Q: The target is an HPr-rel-A system PqqD family peptide chaperone from unclassified Comamonadaceae, possibly one domain of it: MTVLAELRYRVRPVCRLQWEFWNDEYVVFEEASGQTHQLDPLHAFVLQLLSEEAQTSSAVLQAVSEPQFAPDVLHLKAQLKTIFTEFEAAGLLESVAP

The starting design is a 90-residue minibinder: EIFVSELIVYGPKGKPLKGKLFIYIFDDKPKVVELIINGEKYEFKNISEEKVLKKFGKSMLEFLEKNPDKMEKAVKYYPDLVEELKKLVE

Predicted complex (target, then binder):
């Protein structure tokens, strides 16, 4: 039986990120577009995960479901879908074929 | 005052906010960062460490040098921009 591979996402390799911690917020300058992104801790965690390697949405959900981001686990899935959409719209993410 | 970049602010709820990011320099040190959203100013009163602002400024200067059309627009608003960015990143 062949298991269908889940789609993976990653920060696009052209997107070089300069990470700073600034006034208690994460601030990221993206060099290809010249845009600056100010991120809360959840957005920052997700973007950092996807900048390190391609991940399935399931893997990201598991990672953020661990203790410090999960006061309301039922809403995390919807939040991640929103975050992925936001990062795709900003040109930061790409999908990667298995 | 130094133009730095277009800014997108992400949060736990709602659509991202879009604005502009400026750094102000007083006495040769960056001390005030300003976010402008929908014409309203928001100040980051706790200035980040000088080395953080210098690294950020270096990235901005490199971006502008690689994008002449954006450099021309920025210099139109801030004629001393390149000199001040170079001073910031020293």
């Amino acid at each position: 039986m062949t298991v269908l591979a889940e789609l993976r996402y990653r920060v696009r390799p052209v997107c070089r990120l300069q990470w700073e911690f600034w006034n208690d917020e994460y601030v990221v300058f993206e060099e290809a577009s010249g845009q600056t992104h100010q991120l809360d801790p959840l957005h920052a965690f997700v973007l950092q995960l996807l900048s390190e390697e391609a991940q399935t949405s399931s893997a990201v959900l598991q990672a953020v479901s661990e203790p410090q981001f999960a006061p309301d686990v039922l809403h995390l899935k919807a939040q991640l879908k929103t975050i992925f959409t936001e990062f795709e719209a900003a040109g930061l993410l790409e999908s990667v074929a298995p | 005052e130094i133009f730095v970049s277009e800014l997108i602010v992400y949060g736990p709820k709602g659509k991202p906010l879009k604005g502009k990011l400026f750094i102000y320099i007083f006495d040769d040190k960056p001390k005030v960062v300003e976010l402008i959203i929908n014409g309203e100013k928001y100040e980051f009163k706790n200035i980040s460490e000088e080395k953080v602002l210098k690294k950020f400024g270096k990235s901005m200067l490199e971006f502008l040098e690689k994008n002449p059309d954006k450099m021309e627009k920025a210099v139109k608003y801030y004629p001393d921009l390149v000199e001040e960015l170079k001073k910031l990143v020293e």

Where do they meet?

A: Every structure and outcome here comes from prediction, with no binding measured. The binder's first strand pairs backbone to backbone with target T36 and Q38, and binder Y10 lies among target H37, L39, H43, E86 and F87. The binder's first helix covers a neighbouring strand surface formed by target E20, W22, V27 and F29.

Q: Each step changes the working design, the best so far. What does S5A/L7I/Y10K do to the starting binder?

A: It is predicted to bind far more weakly, with no reliable placement. Binder S5 hydrogen-bonds to target T36, and L7 rests against it. Alanine removes that hydroxyl, while lysine replaces the ring at 10 with a flexible, charged chain. Either loss could matter.

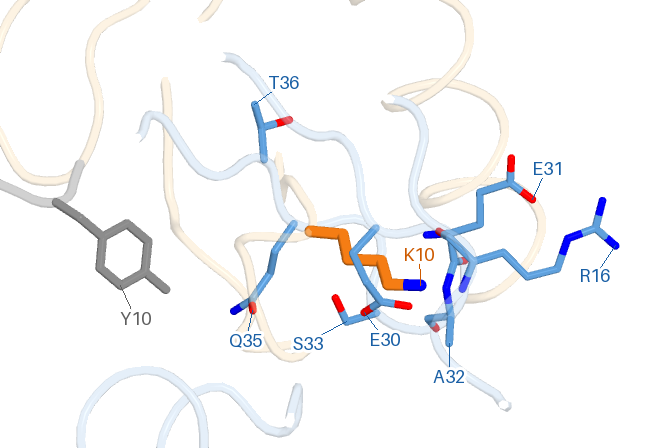
Y10K overlaid on the earlier pose, with the old side chain gray, the new one orange and target residues, including E31, Q35 and T36, blue. In every panel, a dashed line is a polar contact in that particular model; only those that persist from model to model count as bonds in the text.

Q: What about E6Q/F56Y?

A: The pair is inferior by the score, and its position is uncertain. Binder E6 holds target T36 through its backbone, which glutamine could also do. Binder F56 sits among target W22, V27, F29 and T36, a largely nonpolar patch where an added hydroxyl may lack a partner.

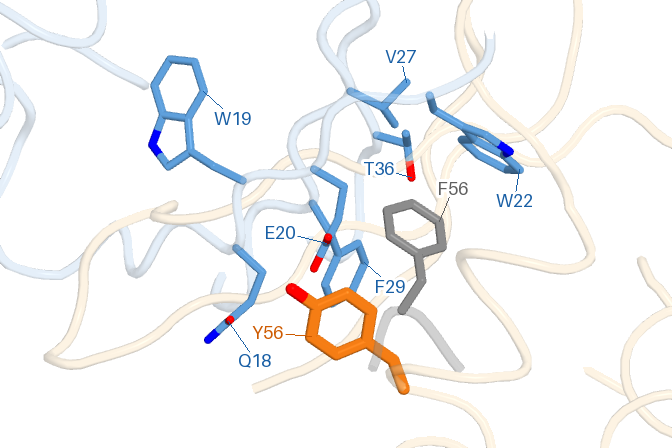
F56Y overlaid on the earlier pose, with target W22, V27, F29 and T36.

Q: And L17K/V52S/S59A?

A: This is predicted to bind far more tightly and becomes the working design. Binder V52 merely leans on target E20, whereas serine hydrogen-bonds to both E20 and W22, plausibly suiting their polar groups better. Binder 59 still touches target F29, and binder F63 now reaches target A32. Position 17 stays off the target. The gain belongs to the changes as a group.

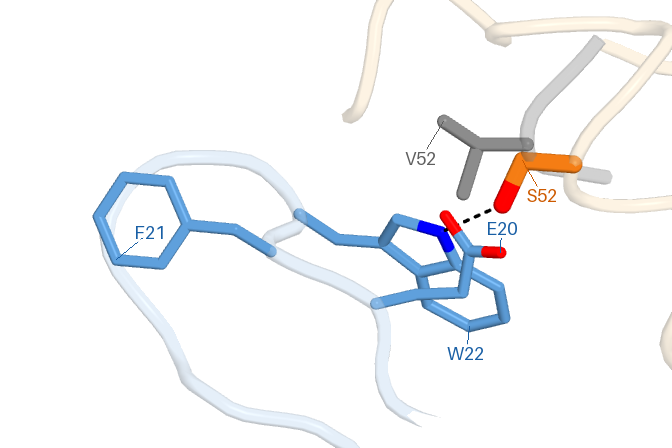
V52S beside target E20, F21 and W22.

Q: How does P16S/S52V/A59S fare?

A: It is far inferior by the score, without a dependable pose. Valine cannot make binder S52's hydrogen bonds, position 59 turns polar again beside target F29, and the proline that touches target E86 gives way to a more flexible residue.

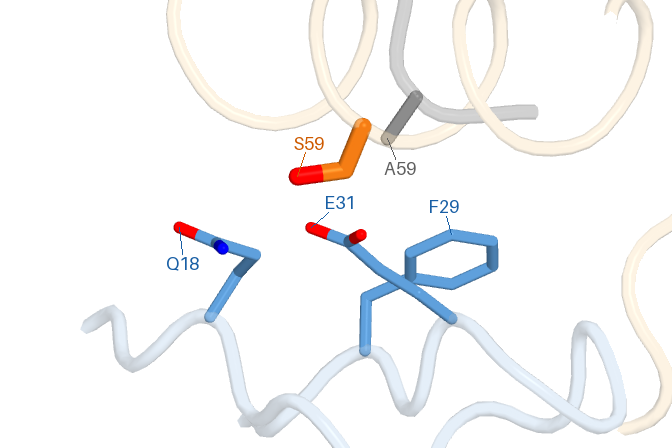
A59S with target Q18, F29 and E31.

Q: What follows from I8L/L21R/S52T?

A: Much weaker binding is predicted, and the new contacts cannot be trusted. Binder I8 pairs with target T36 and Q38, and leucine favors a strand less. Arginine puts a charge where binder L21 meets target W22 and T36. Threonine keeps a hydroxyl at 52, but its methyl group might crowd the site.

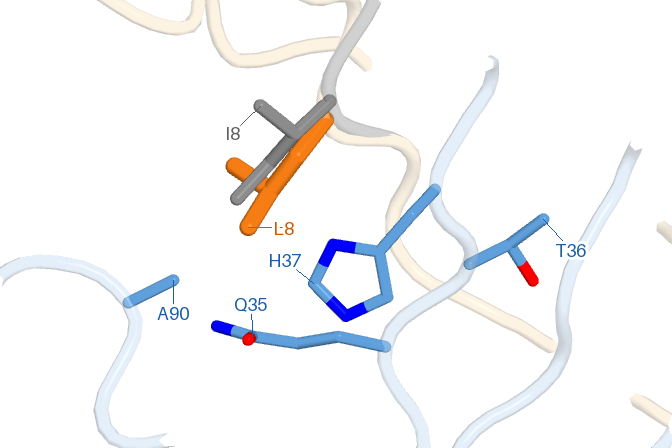
I8L near target Q35, T36, H37 and A90.

Q: Suppose the step is Y10L/K66D?

A: By the score it is much inferior, with no settled placement. Binder K66 makes no regular target contact, so suspicion falls on Y10, although the charge reversal could act indirectly. Leucine stays hydrophobic but has neither tyrosine's reach nor a side chain able to hydrogen-bond to target H37.

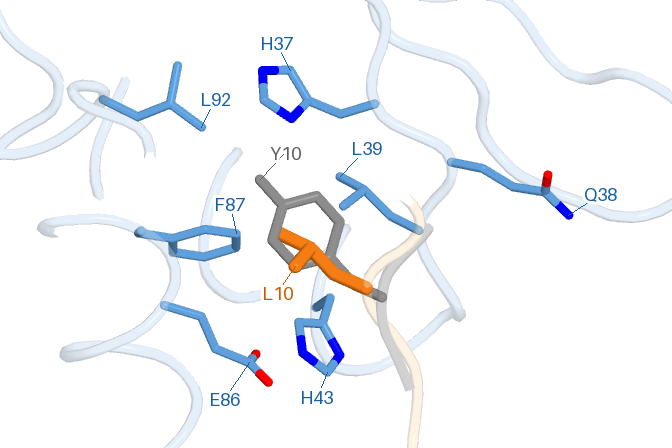
Y10L among target H37, L39, H43, E86 and F87.

Q: What does S52V/A59S do on its own?

A: The variant is predicted to bind far more weakly. Both positions disengage, so the hydrogen bonds from 52 to target E20 and W22 disappear, as does the contact of 59 with target F29. Binder L21 and L53 also leave target W22. Since binder K17 remains, the earlier gain appears to need S52, A59 or both.

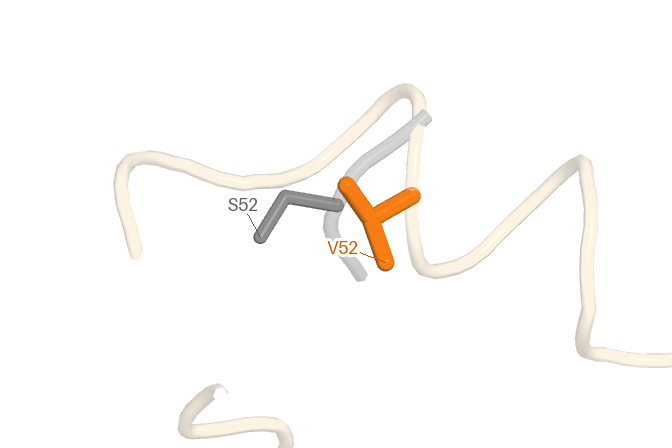
S52V with the old binder overlaid on the new pose, and no target residue near enough to draw.

Q: How about Y10H/S52D/F63Y?

A: That combination is far inferior by the score and cannot be placed with confidence. Histidine is a smaller, more polar ring for the pocket by target L39 and F87. Aspartate at 52 may repel target E20. Binder F63, beside target A32, S33 and G34, gains a hydroxyl whose effect cannot be separated.

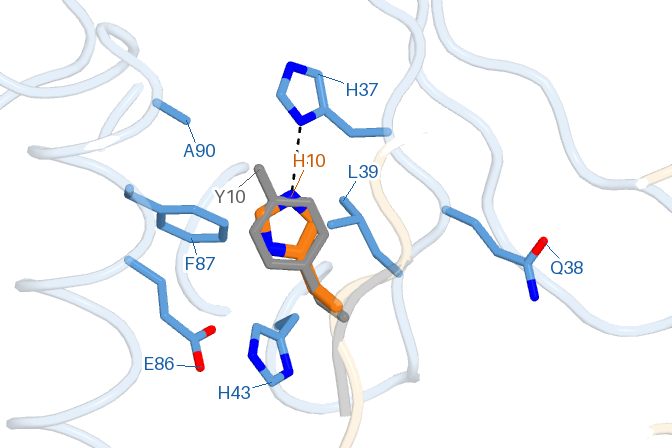
Y10H with target H37, L39, H43, E86 and F87.

Q: And E6Q/L35T?

A: It is predicted to bind more weakly. Binder Q6 keeps the backbone pairing with target T36, position 35 remains away from the target, and binder S5 even gains a hydrogen bond to the backbone of target G34. The contacts do not explain this decline.

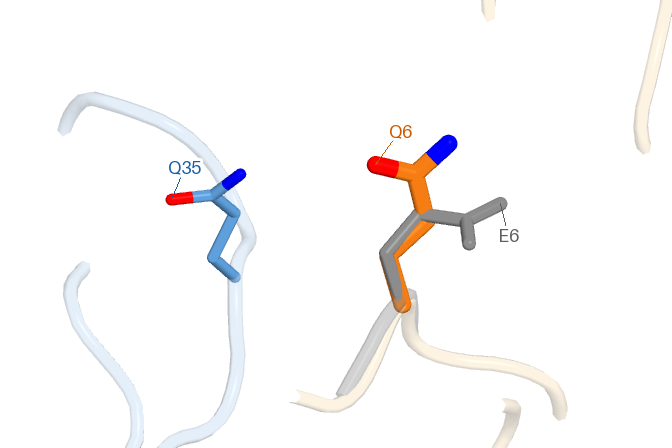
E6Q beside target Q35.

Q: What happens with F44L/K55M/K66W?

A: The result is greatly inferior by the score, and its pose is unresolved. Methionine cannot keep binder K55's salt bridge to target E20. Binder F44 and K66 do not consistently touch the target in the working design, but replacing them could disturb the binder's own fold.

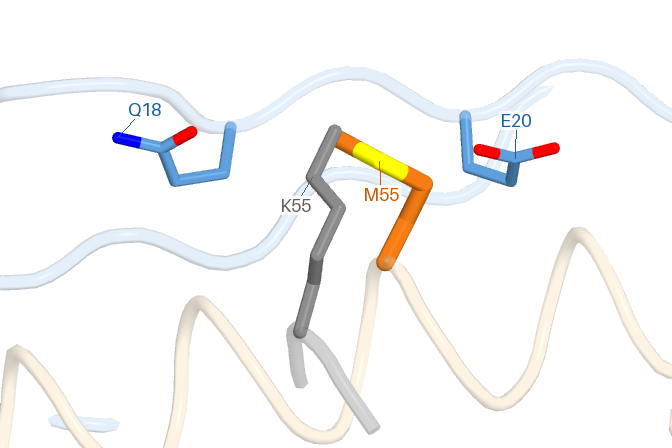
K55M near target Q18 and E20.

Q: Where does L35Q/F44N/F63E lead?

A: To far weaker predicted binding. The binder shifts, and its Q35 now hydrogen-bonds to target Q38 while N44 grazes target W22. Glutamate at 63 gives up the ring's contacts with target A32, S33 and G34. The binder also loses the hydrogen bond from S52 to target W22 and the salt bridge from K55 to target E20. The new contacts apparently do not compensate.

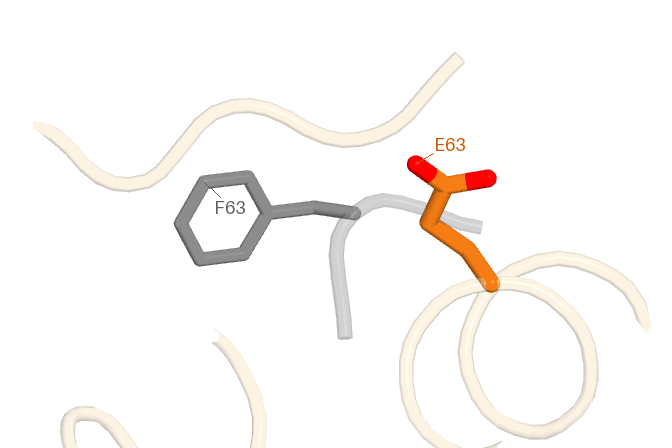
F63E with the old binder overlaid on the new pose, and no target residue within drawing range.

Q: What of E6D/G57L?

A: It is inferior by the score. Binder D6 keeps its pairing with target T36 and adds a backbone hydrogen bond to target Q35, while L57 stays clear of the target. However, binder L21 leaves target W22, and binder K55 loses its salt bridge to target E20, which may outweigh the addition.

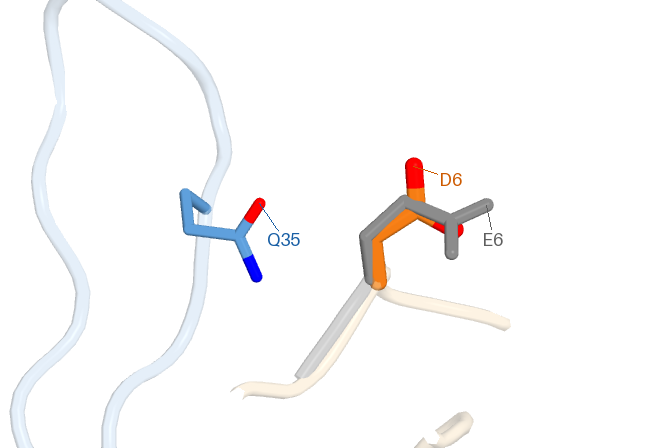
E6D next to target Q35.

Q: How does A59Y/F63Y compare?

A: Tighter binding is predicted, and this becomes the working design. Binder A59 touches only target F29, whereas tyrosine also reaches target Q18. At 63, the ring keeps target S33 and G34 and trades A32 for F29, and the residue now hydrogen-bonds to the backbone of S33. Tyrosine seems suited to an aromatic patch with a polar rim, though neither change is isolated.

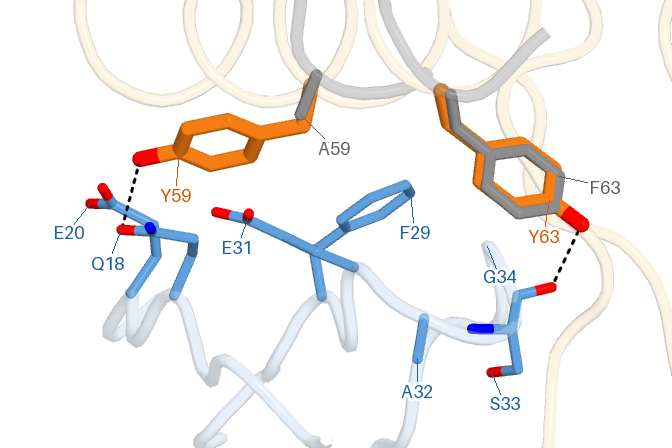
A59Y and F63Y with target Q18, F29, S33 and G34.

Q: And E50S/Y59A?

A: This step is far inferior by the score. Binder 50 is out of contact before and after. Alanine at 59 touches target F29 and E31 but loses Q18. Along the helix, binder S52 loses its hydrogen bond to target W22 and binder K55 its salt bridge to target E20, suggesting that the helix sits less well.

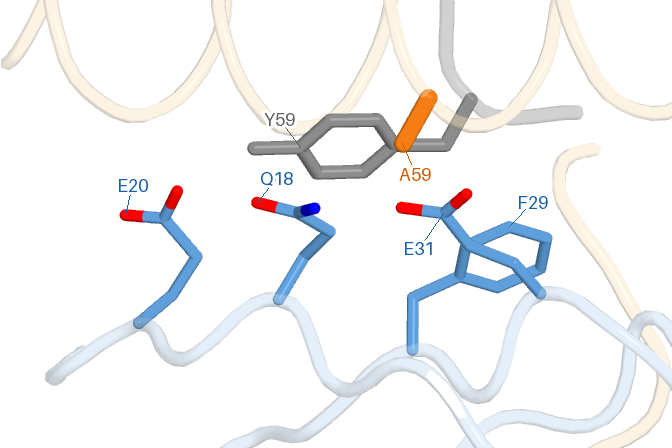
Y59A with target Q18, E20, F29 and E31.

Q: What about F26P/E50S/Y59A?

A: Again, binding is predicted to be much weaker. Binder 26 and 50 are off the target, although proline could distort the strand at 26. Binder A59 touches target Q18, F29 and E31, so losing Q18 cannot be the general explanation. Target W22 gains binder L35 but loses L21, V33 and the hydrogen bond from S52. Binder E62 also approaches the like-charged target E31.

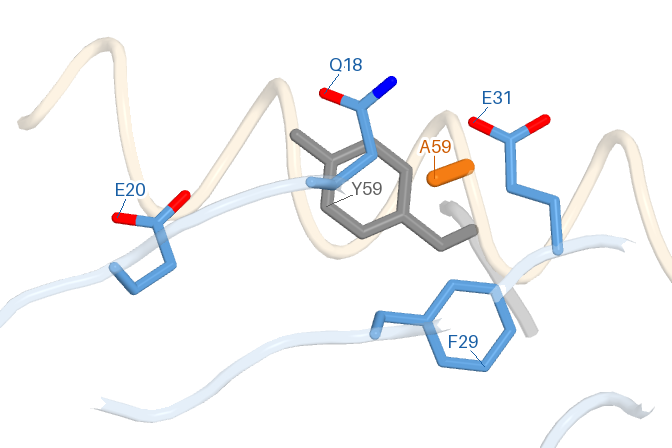
Y59A beside target Q18, F29 and E31.

Q: How does Y59A/L81D turn out?

A: It is much inferior by the score. Binder A59 retains only target F29, and binder L21 leaves target W22 and T36. Binder 81 makes no target contact, but a charge there might unsettle the fold. The recurring losses with Y59A suggest that the ring helps, though other changes always accompany it.

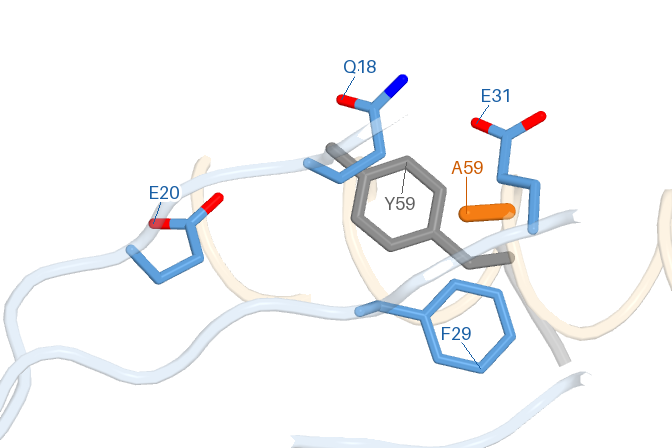
Y59A near target Q18, E20 and F29.

Q: What does Y10P/P16G/Y59S give?

A: A design predicted to bind far more weakly, with no trustworthy pose. Proline removes the ring at 10 and the backbone NH available for pairing with target Q38. Glycine probably loosens the loop beside target E86, and serine offers little surface to target Q18 and F29.

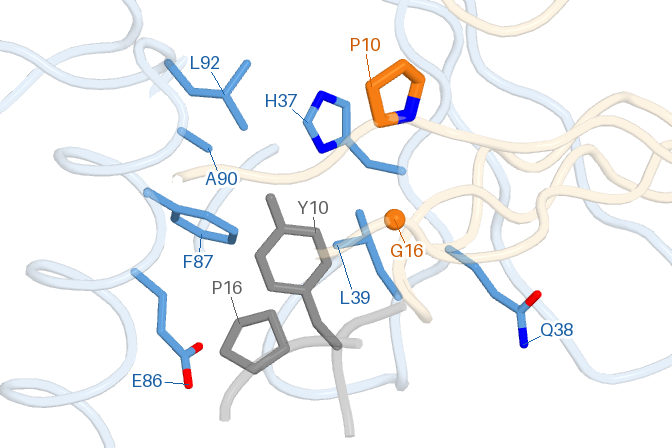
Y10P and P16G overlaid on the earlier pose, with target H37, Q38, L39, E86 and F87.

Q: And L7N/I8V/V9I?

A: The score rates this far inferior, and the placement is unreliable. These binder residues run along target T36 and Q38. Asparagine makes position 7 polar and is a poorer strand former, while the other changes remove or add a single carbon. Any of them might upset a closely fitted strand.

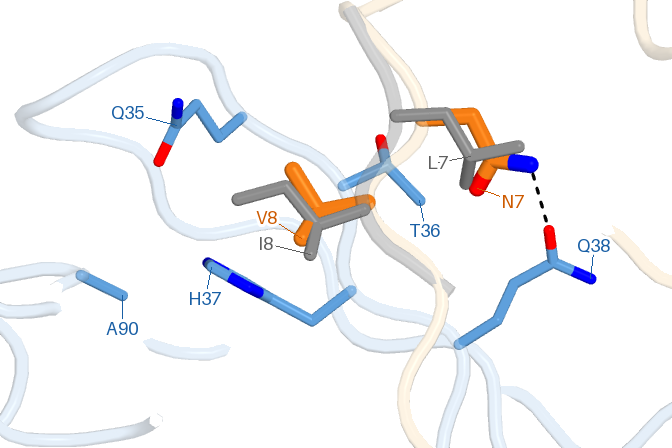
L7N and I8V with target Q35, T36, H37 and Q38.

Q: What about I8F/Y10L/S52A?

A: It is predicted to bind much more weakly, and no clear pose emerges. Phenylalanine adds bulk to the strand paired with target T36 and Q38. Leucine gives up the side-chain bond to target H37, and alanine cannot replace serine's bonds to target E20 and W22. Both parts of the interface may suffer.

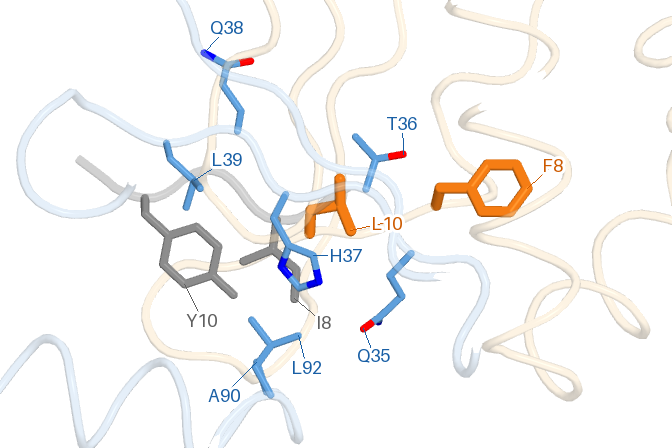
I8F and Y10L overlaid on the earlier pose, with target T36, H37, Q38 and L39.

Q: Which design is best overall?

A: The one carrying L17K/V52S/S59Y/F63Y relative to the start. It is far superior to the start by the score, with a confidently predicted interface.

Its sequence is: EIFVSELIVYGPKGKPKKGKLFIYIFDDKPKVVELIINGEKYEFKNISEEKSLKKFGKYMLEYLEKNPDKMEKAVKYYPDLVEELKKLVE

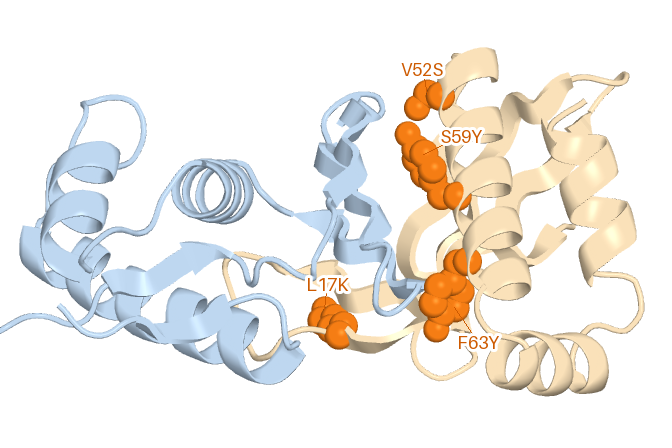
The final complex, with the target pale blue, the binder pale orange and side chains that differ from the start as orange spheres.

Q: What does this target want from a binder?

A: The predictions favor a strand that pairs with target T36 and Q38 through binder 6, 8 and 10, keeping hydrophobic L7, I8 and V9. They favor tyrosine at 10, filling the pocket by target L39 and F87 while hydrogen-bonding to H37.

On the neighbouring surface, they favor nonpolar binder L21, V33, L53 and F56 around target W22, a small hydroxyl at 52 for target E20 and W22, and a positive charge at 55 for E20. Tyrosines at 59 and 63, together with M60, cover target F29, and the tyrosines extend to target Q18 and the backbone of S33.

Designs fare worse when they replace Y10 or S52, break the salt bridge, put a charge at 21 or 63, or shrink Y59. Extra hydrogen bonds elsewhere do not appear to repay lost contacts at target E20 and W22. Because the changes come in groups, these preferences for individual residues remain inferences.